# Side-chain changes in a nanobody designed against FliW

The target was the flagellar assembly factor FliW from Bacillota: MIVETRRFGSLEIEEKDIIFIVGGMLGFEDKNKYILLDHDQETPFKWLQSIQDPELAFVVMEPFIFYPDYEFDLPEEDVRVLGLAKPEQARVFTVLVVPEDVKKITANLKAPIVINLSNKKGKQVILTDDRYPVKYPLFQAEQGQGGL

The starting binder was a nanobody (VHH): QVQLQESGGGLVQPGGSLRLSCAASGYTFSIYDMSWVRQAPGEGREWVSYISGNGGTTYYADSVKGRFTIARDNVKNTLYLLMDSLKSDDTAVYYCARNRLRLGKHISIDNIDVWGQGTQVTVSS

Backbone model:
């Protein structure tokens, strides 16, 4: 199928690659169909691009790259919604806010996106752990040295 | 509804063996890590052993290491504890326990959301 995007123009995608975000993304709950696109070959950044709105995309990144000890419990309700049969089916992404000054880039560690790659179901989960802020700075003296 | 049902407890002489079983129902058994936890009379709960959902990773408390074996059968939805070389201080109620699904690299034995009713193991002196 053909999907229009502002950033990438027209893309030909397969229906099997469409990710269904149950309940949508926070603030955009009426959009629930997305595709993951590589930002480029050398960065860990990806675009979570809406197939329902060419203007809507999120920059996402796996949090384990910049926060190796990132961890959280997934409630049984979310396990059922995602249809998880094996823990390794779950991929975790965080939404980045990328300002003009890249030294001020932040990640939303409080609301990760969990995606079951085998069935392409995802959900944005809100965590209650005080370690995980909405605006976690990626670029600190030691953290920013990790090669973005 | 999620249920864990233990069996195989009983009275055994020191040096003897028992096999505990735990039948799981009401959820996808293979995705969840599982634990055995015991409680001796008048004491708090003591973690005994852990097994990952796929069975590939196991851990044991030092008090049982080398004597107990945890196993699971994801086709039969059953958790096992093979107990060998039993001692009088192994006397306890043994609980089958389901760990919460944790994403990340850490394993936490205190991260339990479902408990069985327990099975009594008594090692007579």
């Amino acid at each position: 199928m053909i999907v229009e995007t502002r950033r990438f123009g027209s893309l030909e995608i397969e229906e099997k690659d469409i990710i269904f975000i149950v309940g949508g993304m926070l603030g955009f709950e009426d959009k629930n169909k997305y595709i993951l696109l590589d930002h480029d070959q050398e960065t860990p950044f990806k675009w979570l691009q809406s197939i329902q709105d060419p203007e809507l995309a999120f920059v996402v990144m796996e949090p384990f790259i910049f926060y190796p000890d990132y961890e959280f419990d997934l409630p049984e309700e979310d396990v059922r919604v995602l249809g998880l049969a094996k823990p390794e089916q779950a991929r975790v992404f965080t939404v980045l806010v990328v300002p003009e000054d890249v030294k001020k880039i932040t990640a939303n560690l409080k609301a990760p996106i969990v995606i079951n790659l085998s069935n392409k179901k995802g959900k944005q989960v809100i965590l209650t752990d005080d370690r995980y802020p909405v605006k976690y700075p990626l670029f600190q003296a030691e953290q920013g040295q990790g090669g973005l | 509804q999620v249920q864990l049902q233990e069996s195989g407890g009983g009275l055994v002489q020191p040096g003897g063996s028992l096999r505990l079983s735990c039948a799981a129902s009401g959820y996808t058994f293979s995705i969840y890590d599982m634990s055995w936890v015991r409680q001796a009379p008048g004491e708090g709960r003591e973690w005994v052993s852990y097994i990952s959902g796929n069975g590939g990773t196991t851990y044991y408390a030092d008090s049982v290491k080398g004597r107990f074996t945890i196993a699971r059968d994801n086709v039969k939805n059953t958790l096992y504890l093979l107990m060998d070389s039993l001692k009088s201080d192994d006397t306890a109620v043994y609980y089958c326990a389901r760990n919460r699904l944790r994403l990340g690299k850490h394993i936490s034995i205190d991260n339990i959301d479902v408990w069985g009713q327990g099975t009594q193991v008594t090692v007579s002196s």

Residues are numbered sequentially along each chain, not by an antibody scheme. All structures and outcomes here came from computational prediction, and none was confirmed by experiment.

The site on FliW had an acidic side, formed by the loop from Pro68 to Leu74 and the helical Glu76. Beside it lay nonpolar residues, including Phe72, Val79, Ala90, Val92 and Val114, and a stretch running from Leu84 to Glu88. The starting nanobody laid CDR3 along the acidic loop and set CDR1 against that stretch.

## Round 1: I31N

Ile31, in the binder's CDR1, rested against FliW's Leu84, Ala85, Lys86 and Pro87. Variant I31N showed a large loss of predicted affinity. No reliable pose emerged, but a small polar amide was probably a poor substitute for branched hydrocarbon on this surface.

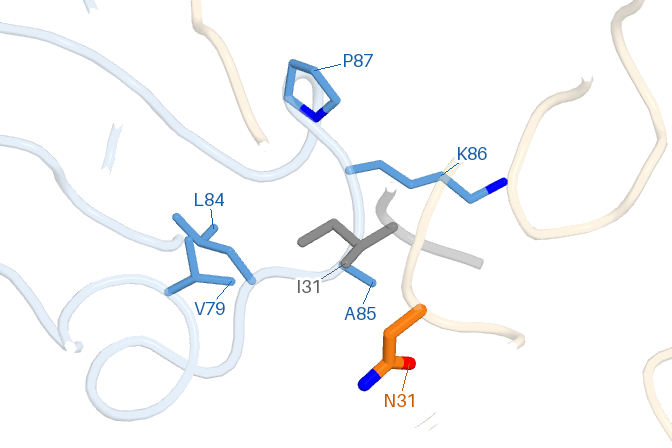
I31N beside FliW's Val79 and Leu84 to Pro87, with the old side chain gray, the new one orange and target residues blue. In every panel, a dashed line is a polar contact in that particular model; only those that persist from model to model count as bonds in the text.

## Round 2: N111A

Asn111 in CDR3 made a hydrogen bond to the target's Asp73. The N111A form was predicted to grip FliW less tightly and was dropped. Its placement was uncertain, though the simplest reading is that a methyl group could not supply that bond.

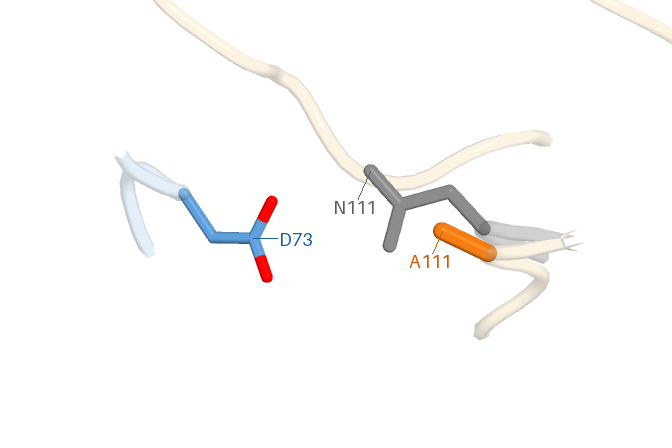
N111A with FliW's Asp73.

## Round 3: G53W

Gly53 in CDR2 had no consistent contact with FliW. G53W made modelled binding stronger and entered the working design. The tryptophan lay against the target's Lys86, Pro87 and Glu88, so its broad ring likely helped by covering surface that glycine could not reach.

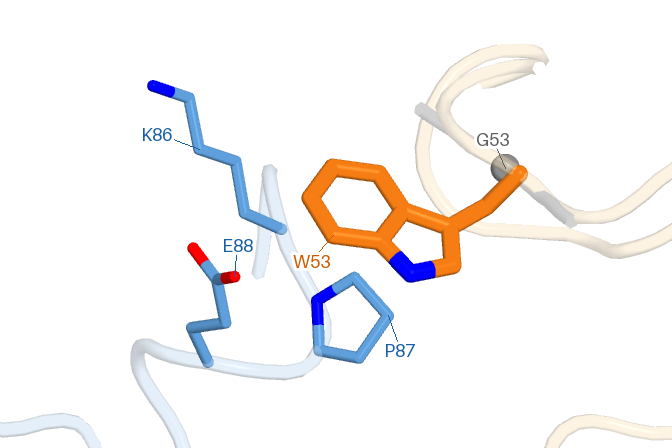
G53W with FliW's Lys86, Pro87 and Glu88.

## Round 4: L103N

Leu103 in CDR3 shared a main-chain hydrogen bond with FliW's Phe72 and nestled against that residue, Ala90 and Val114. With L103N applied, predicted binding was sharply reduced. The variant could not be placed with confidence. Asparagine is close to leucine in size, so I suspect the cost lay in burying an amide among nonpolar groups.

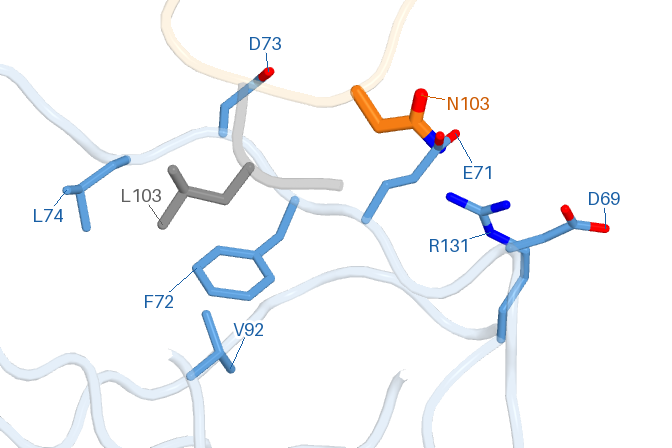
L103N, laid onto the earlier design's pose, near FliW's Phe72, Leu74 and Val92.

## Round 5: K105P

Lys105 in CDR3 only grazed the target's Pro68, Asp69 and Tyr70. The sequence containing K105P was computed to bind more tightly, and the change was carried forward. Proline settled against FliW's Asp69. Its ring restricts the backbone, which may have held CDR3 in a shape suited to the site.

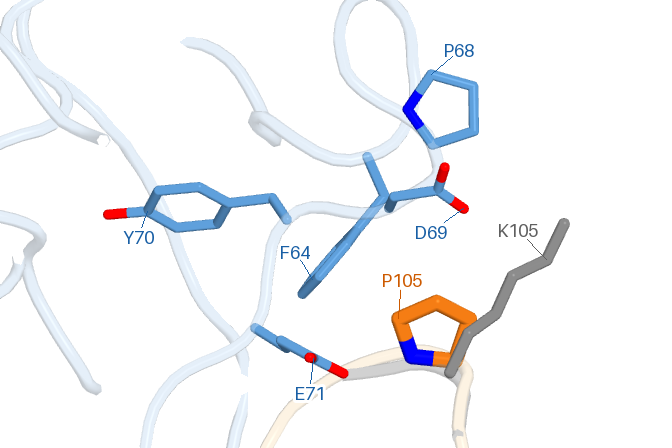
K105P with FliW's Phe64 and Pro68 to Glu71.

## Round 6: R102Y

Arg102 in CDR3 lay along the target's Glu71 and formed salt bridges with both Glu71 and Asp73. R102Y brought a steep fall in predicted affinity. There was no dependable pose to inspect, but a neutral tyrosine presumably could not replace a positive charge between two carboxylates.

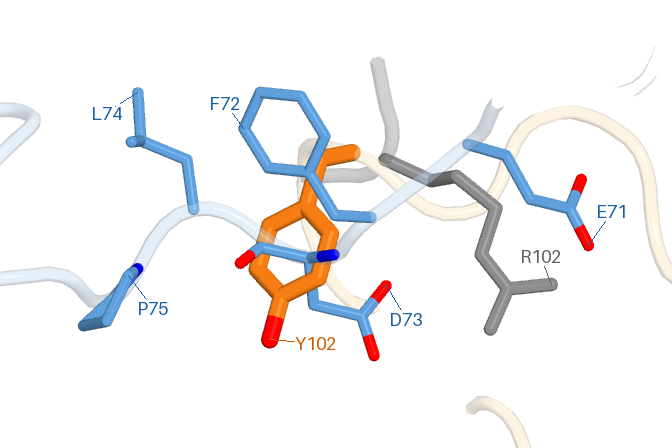
R102Y, superposed on the earlier design's pose, with FliW's Glu71 to Pro75.

## Round 7: H106R

His106 in CDR3 leaned on FliW's Asp69 and hydrogen-bonded to its Glu71. The H106R form was modelled as holding the target far less tightly. Arginine merely brushed Glu71 and kept neither interaction. Even beside acidic residues, the fit of the compact imidazole seems to have mattered more than added positive charge.

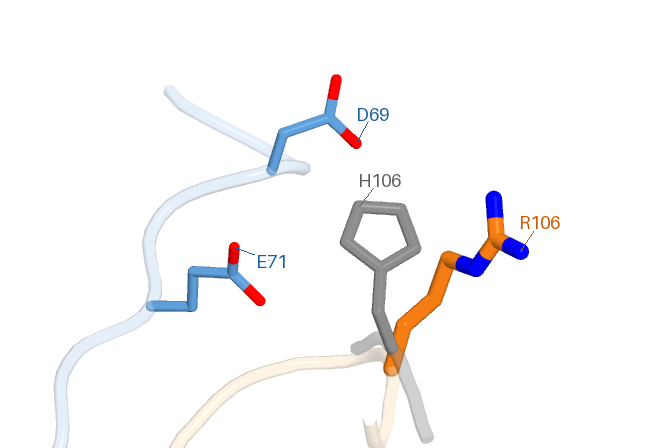
H106R with FliW's Asp69 and Glu71.

## Round 8: I31R

The binder's Ile31 still covered the target from Leu84 to Pro87. I31R made predicted binding much weaker, and no trustworthy pose resulted. Arginine and asparagine differ in length and charge but are both polar, which suggests that this position depended on compact hydrophobic packing.

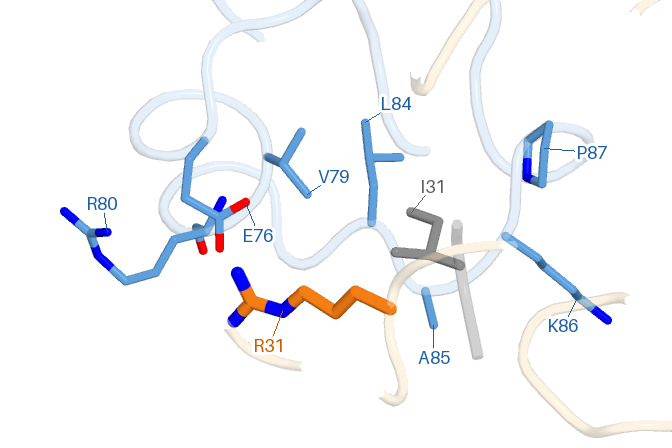
I31R with FliW's Glu76, Val79, Arg80 and Leu84 to Pro87.

## Round 9: L103Y

In the working design, Leu103 touched FliW's Phe72, Ala90, Val92 and Val114, alongside its backbone bond to Phe72. With L103Y applied, computed binding was roughly maintained, and leucine stayed.

Tyrosine kept the backbone bond, contacted the target's Phe72, Leu74, Pro87 and Ala90, and hydrogen-bonded to the main chain of Pro87. Meanwhile, FliW's Glu71 lost its packing with the binder's Arg102 and its hydrogen bond with His106. The patch apparently accepted a larger, mostly nonpolar side chain, with gains and losses about cancelling.

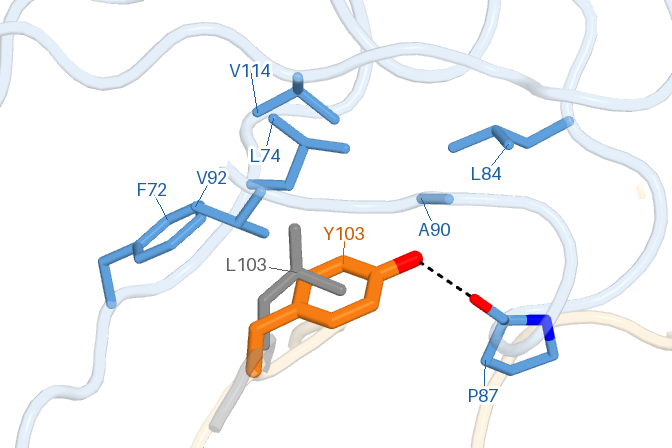
L103Y among FliW's Phe72, Leu74, Pro87, Ala90, Val92 and Val114.

## Round 10: G104M

Gly104 in CDR3 made only glancing contact with the target's Phe64, Tyr70 and Glu71. Variant G104M suffered a large loss of predicted affinity. Without a reliable pose, the cause remained open: methionine may have had no room, or the loop may have needed backbone angles that favor glycine.

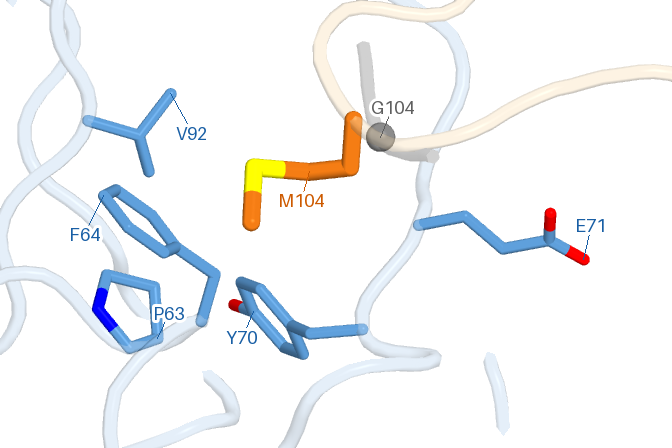
G104M with FliW's Pro63, Phe64, Tyr70, Glu71 and Val92.

## Round 11: R100P

Arg100 in CDR3 rested on FliW's Asp73 without forming a salt bridge. The R100P form was predicted to grip the target more tightly and became the working design.

Proline kept the contact with Asp73. Nearby, the binder's Leu101 gained contact with FliW's Val79 while leaving Pro87, and its His106 now pressed against FliW's Glu71. The charge at position 100 was evidently dispensable, and a stiffer backbone may have seated the loop better.

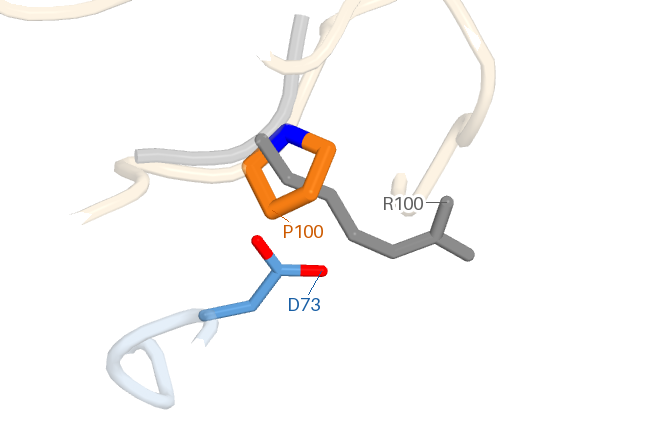
R100P with FliW's Asp73.

## Round 12: P105L

The binder's Pro105, introduced in round 5, sat against the target's Asp69. P105L made modelled binding far weaker, so proline remained. Leucine only skimmed FliW's Pro68, and the binder's His106 lost its packing against Glu71. Since both lysine and leucine fared worse, proline's advantage probably came from its ring geometry more than from simply being nonpolar.

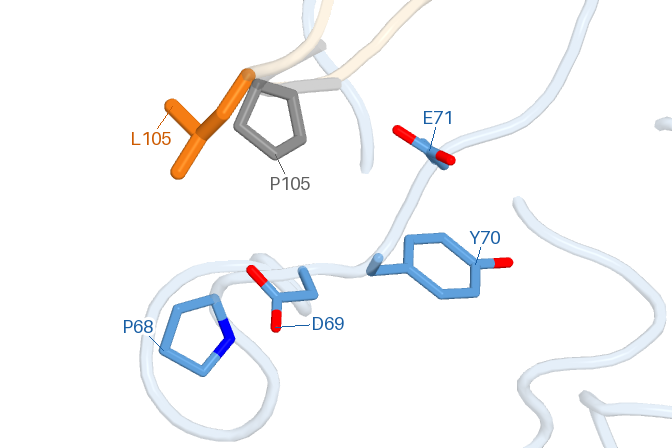
P105L with FliW's Pro68, Asp69, Tyr70 and Glu71.

## Round 13: L101F

Leu101 in CDR3 made a main-chain hydrogen bond with FliW's Leu74 and touched its Val79. With L101F applied, expected binding was reduced. Phenylalanine kept the bond and reached the target's Leu74, Val79, Leu84 and Pro87, but the binder's Ile31 lost contact with Leu84. The larger ring may have won its extra contacts by crowding a useful neighbor.

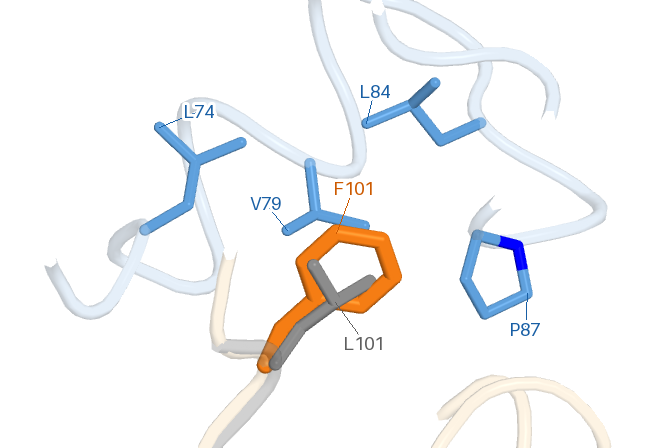
L101F with FliW's Leu74, Val79, Leu84 and Pro87.

## Round 14: R102Y

R102Y came up again, now with Pro100 in the binder. Here Arg102 lay against FliW's Glu71 and formed a salt bridge only with Asp73. The sequence containing R102Y was predicted to bind much more loosely. As before, no convincing pose emerged, and loss of the charge pairing was the likeliest cause.

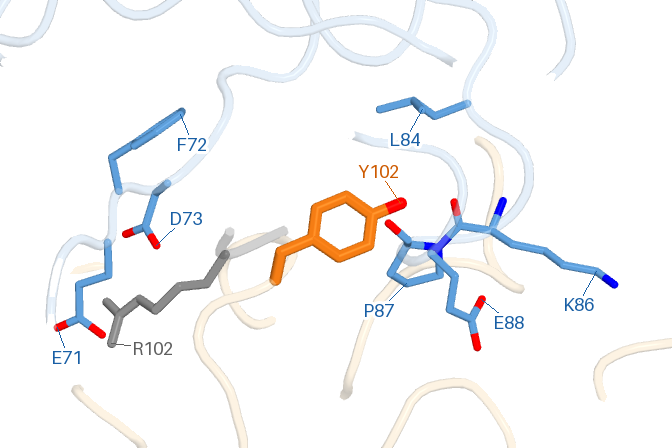
R102Y with FliW's Glu71 to Asp73, Leu84 and Lys86 to Glu88.

## Round 15: Y32K

Tyr32 in CDR1 hydrogen-bonded to the target's Glu76 and leaned on its Val79. Variant Y32K lost predicted affinity and was set aside. Lysine formed a salt bridge with Glu76 but gave up Val79, while the binder's Leu101 regained contact with FliW's Pro87. The new ion pair apparently did not repay the loss of tyrosine's combined packing and hydrogen bond.

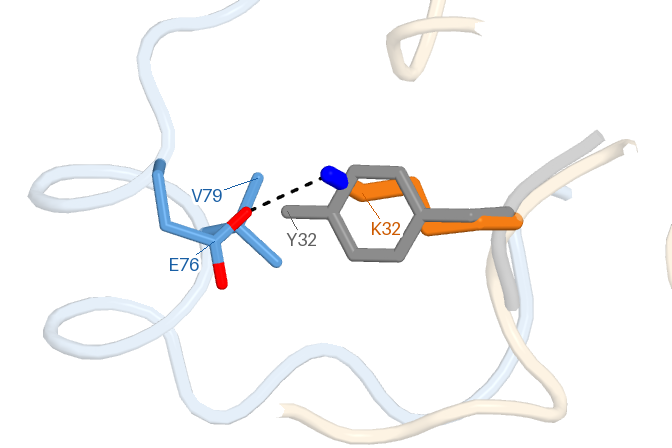
Y32K with FliW's Glu76 and Val79.

## The final design

The best design carried G53W, K105P and R100P. Its predicted binding was far better than that of the starting nanobody, and its interface was modelled with confidence.

Final sequence: QVQLQESGGGLVQPGGSLRLSCAASGYTFSIYDMSWVRQAPGEGREWVSYISWNGGTTYYADSVKGRFTIARDNVKNTLYLLMDSLKSDDTAVYYCARNPLRLGPHISIDNIDVWGQGTQVTVSS

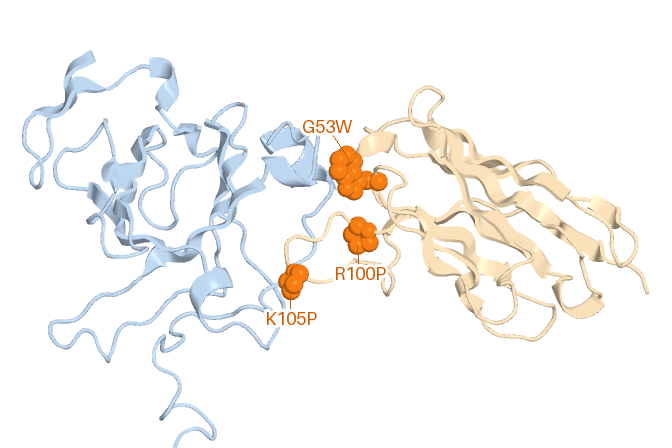
The final complex, with FliW pale blue, the nanobody pale orange and the side chains from G53W, R100P and K105P as orange spheres.

## What FliW wants from a binder

The predictions favor a CDR3 whose backbone pairs with FliW's Leu74 and Phe72 through binder positions 101 and 103. Leucine suits both, and tyrosine is tolerated at 103. Prolines at 100 and 105 and glycine at 104 are favored, probably for the shape they give the loop.

Toward the target's acidic residues, the predictions favor specific partners on the binder: Arg102 for Glu71 and Asp73, His106 for Asp69 and Glu71, Asn111 for Asp73, and Tyr32 for Glu76. The binder's Arg98 also formed a salt bridge with Glu76 but was never varied. Over FliW's Leu84 to Glu88, they favor hydrophobic cover from Ile31 and Trp53.

They argue against asparagine or arginine at binder position 31, a small polar residue at 103, extra bulk at 101 or 104, and losing the arginine at 102. Nor do they reward positive charge merely because the site is acidic: arginine at 100 or 106 and lysine at 32 or 105 each ranked below a ring-shaped side chain in the same place.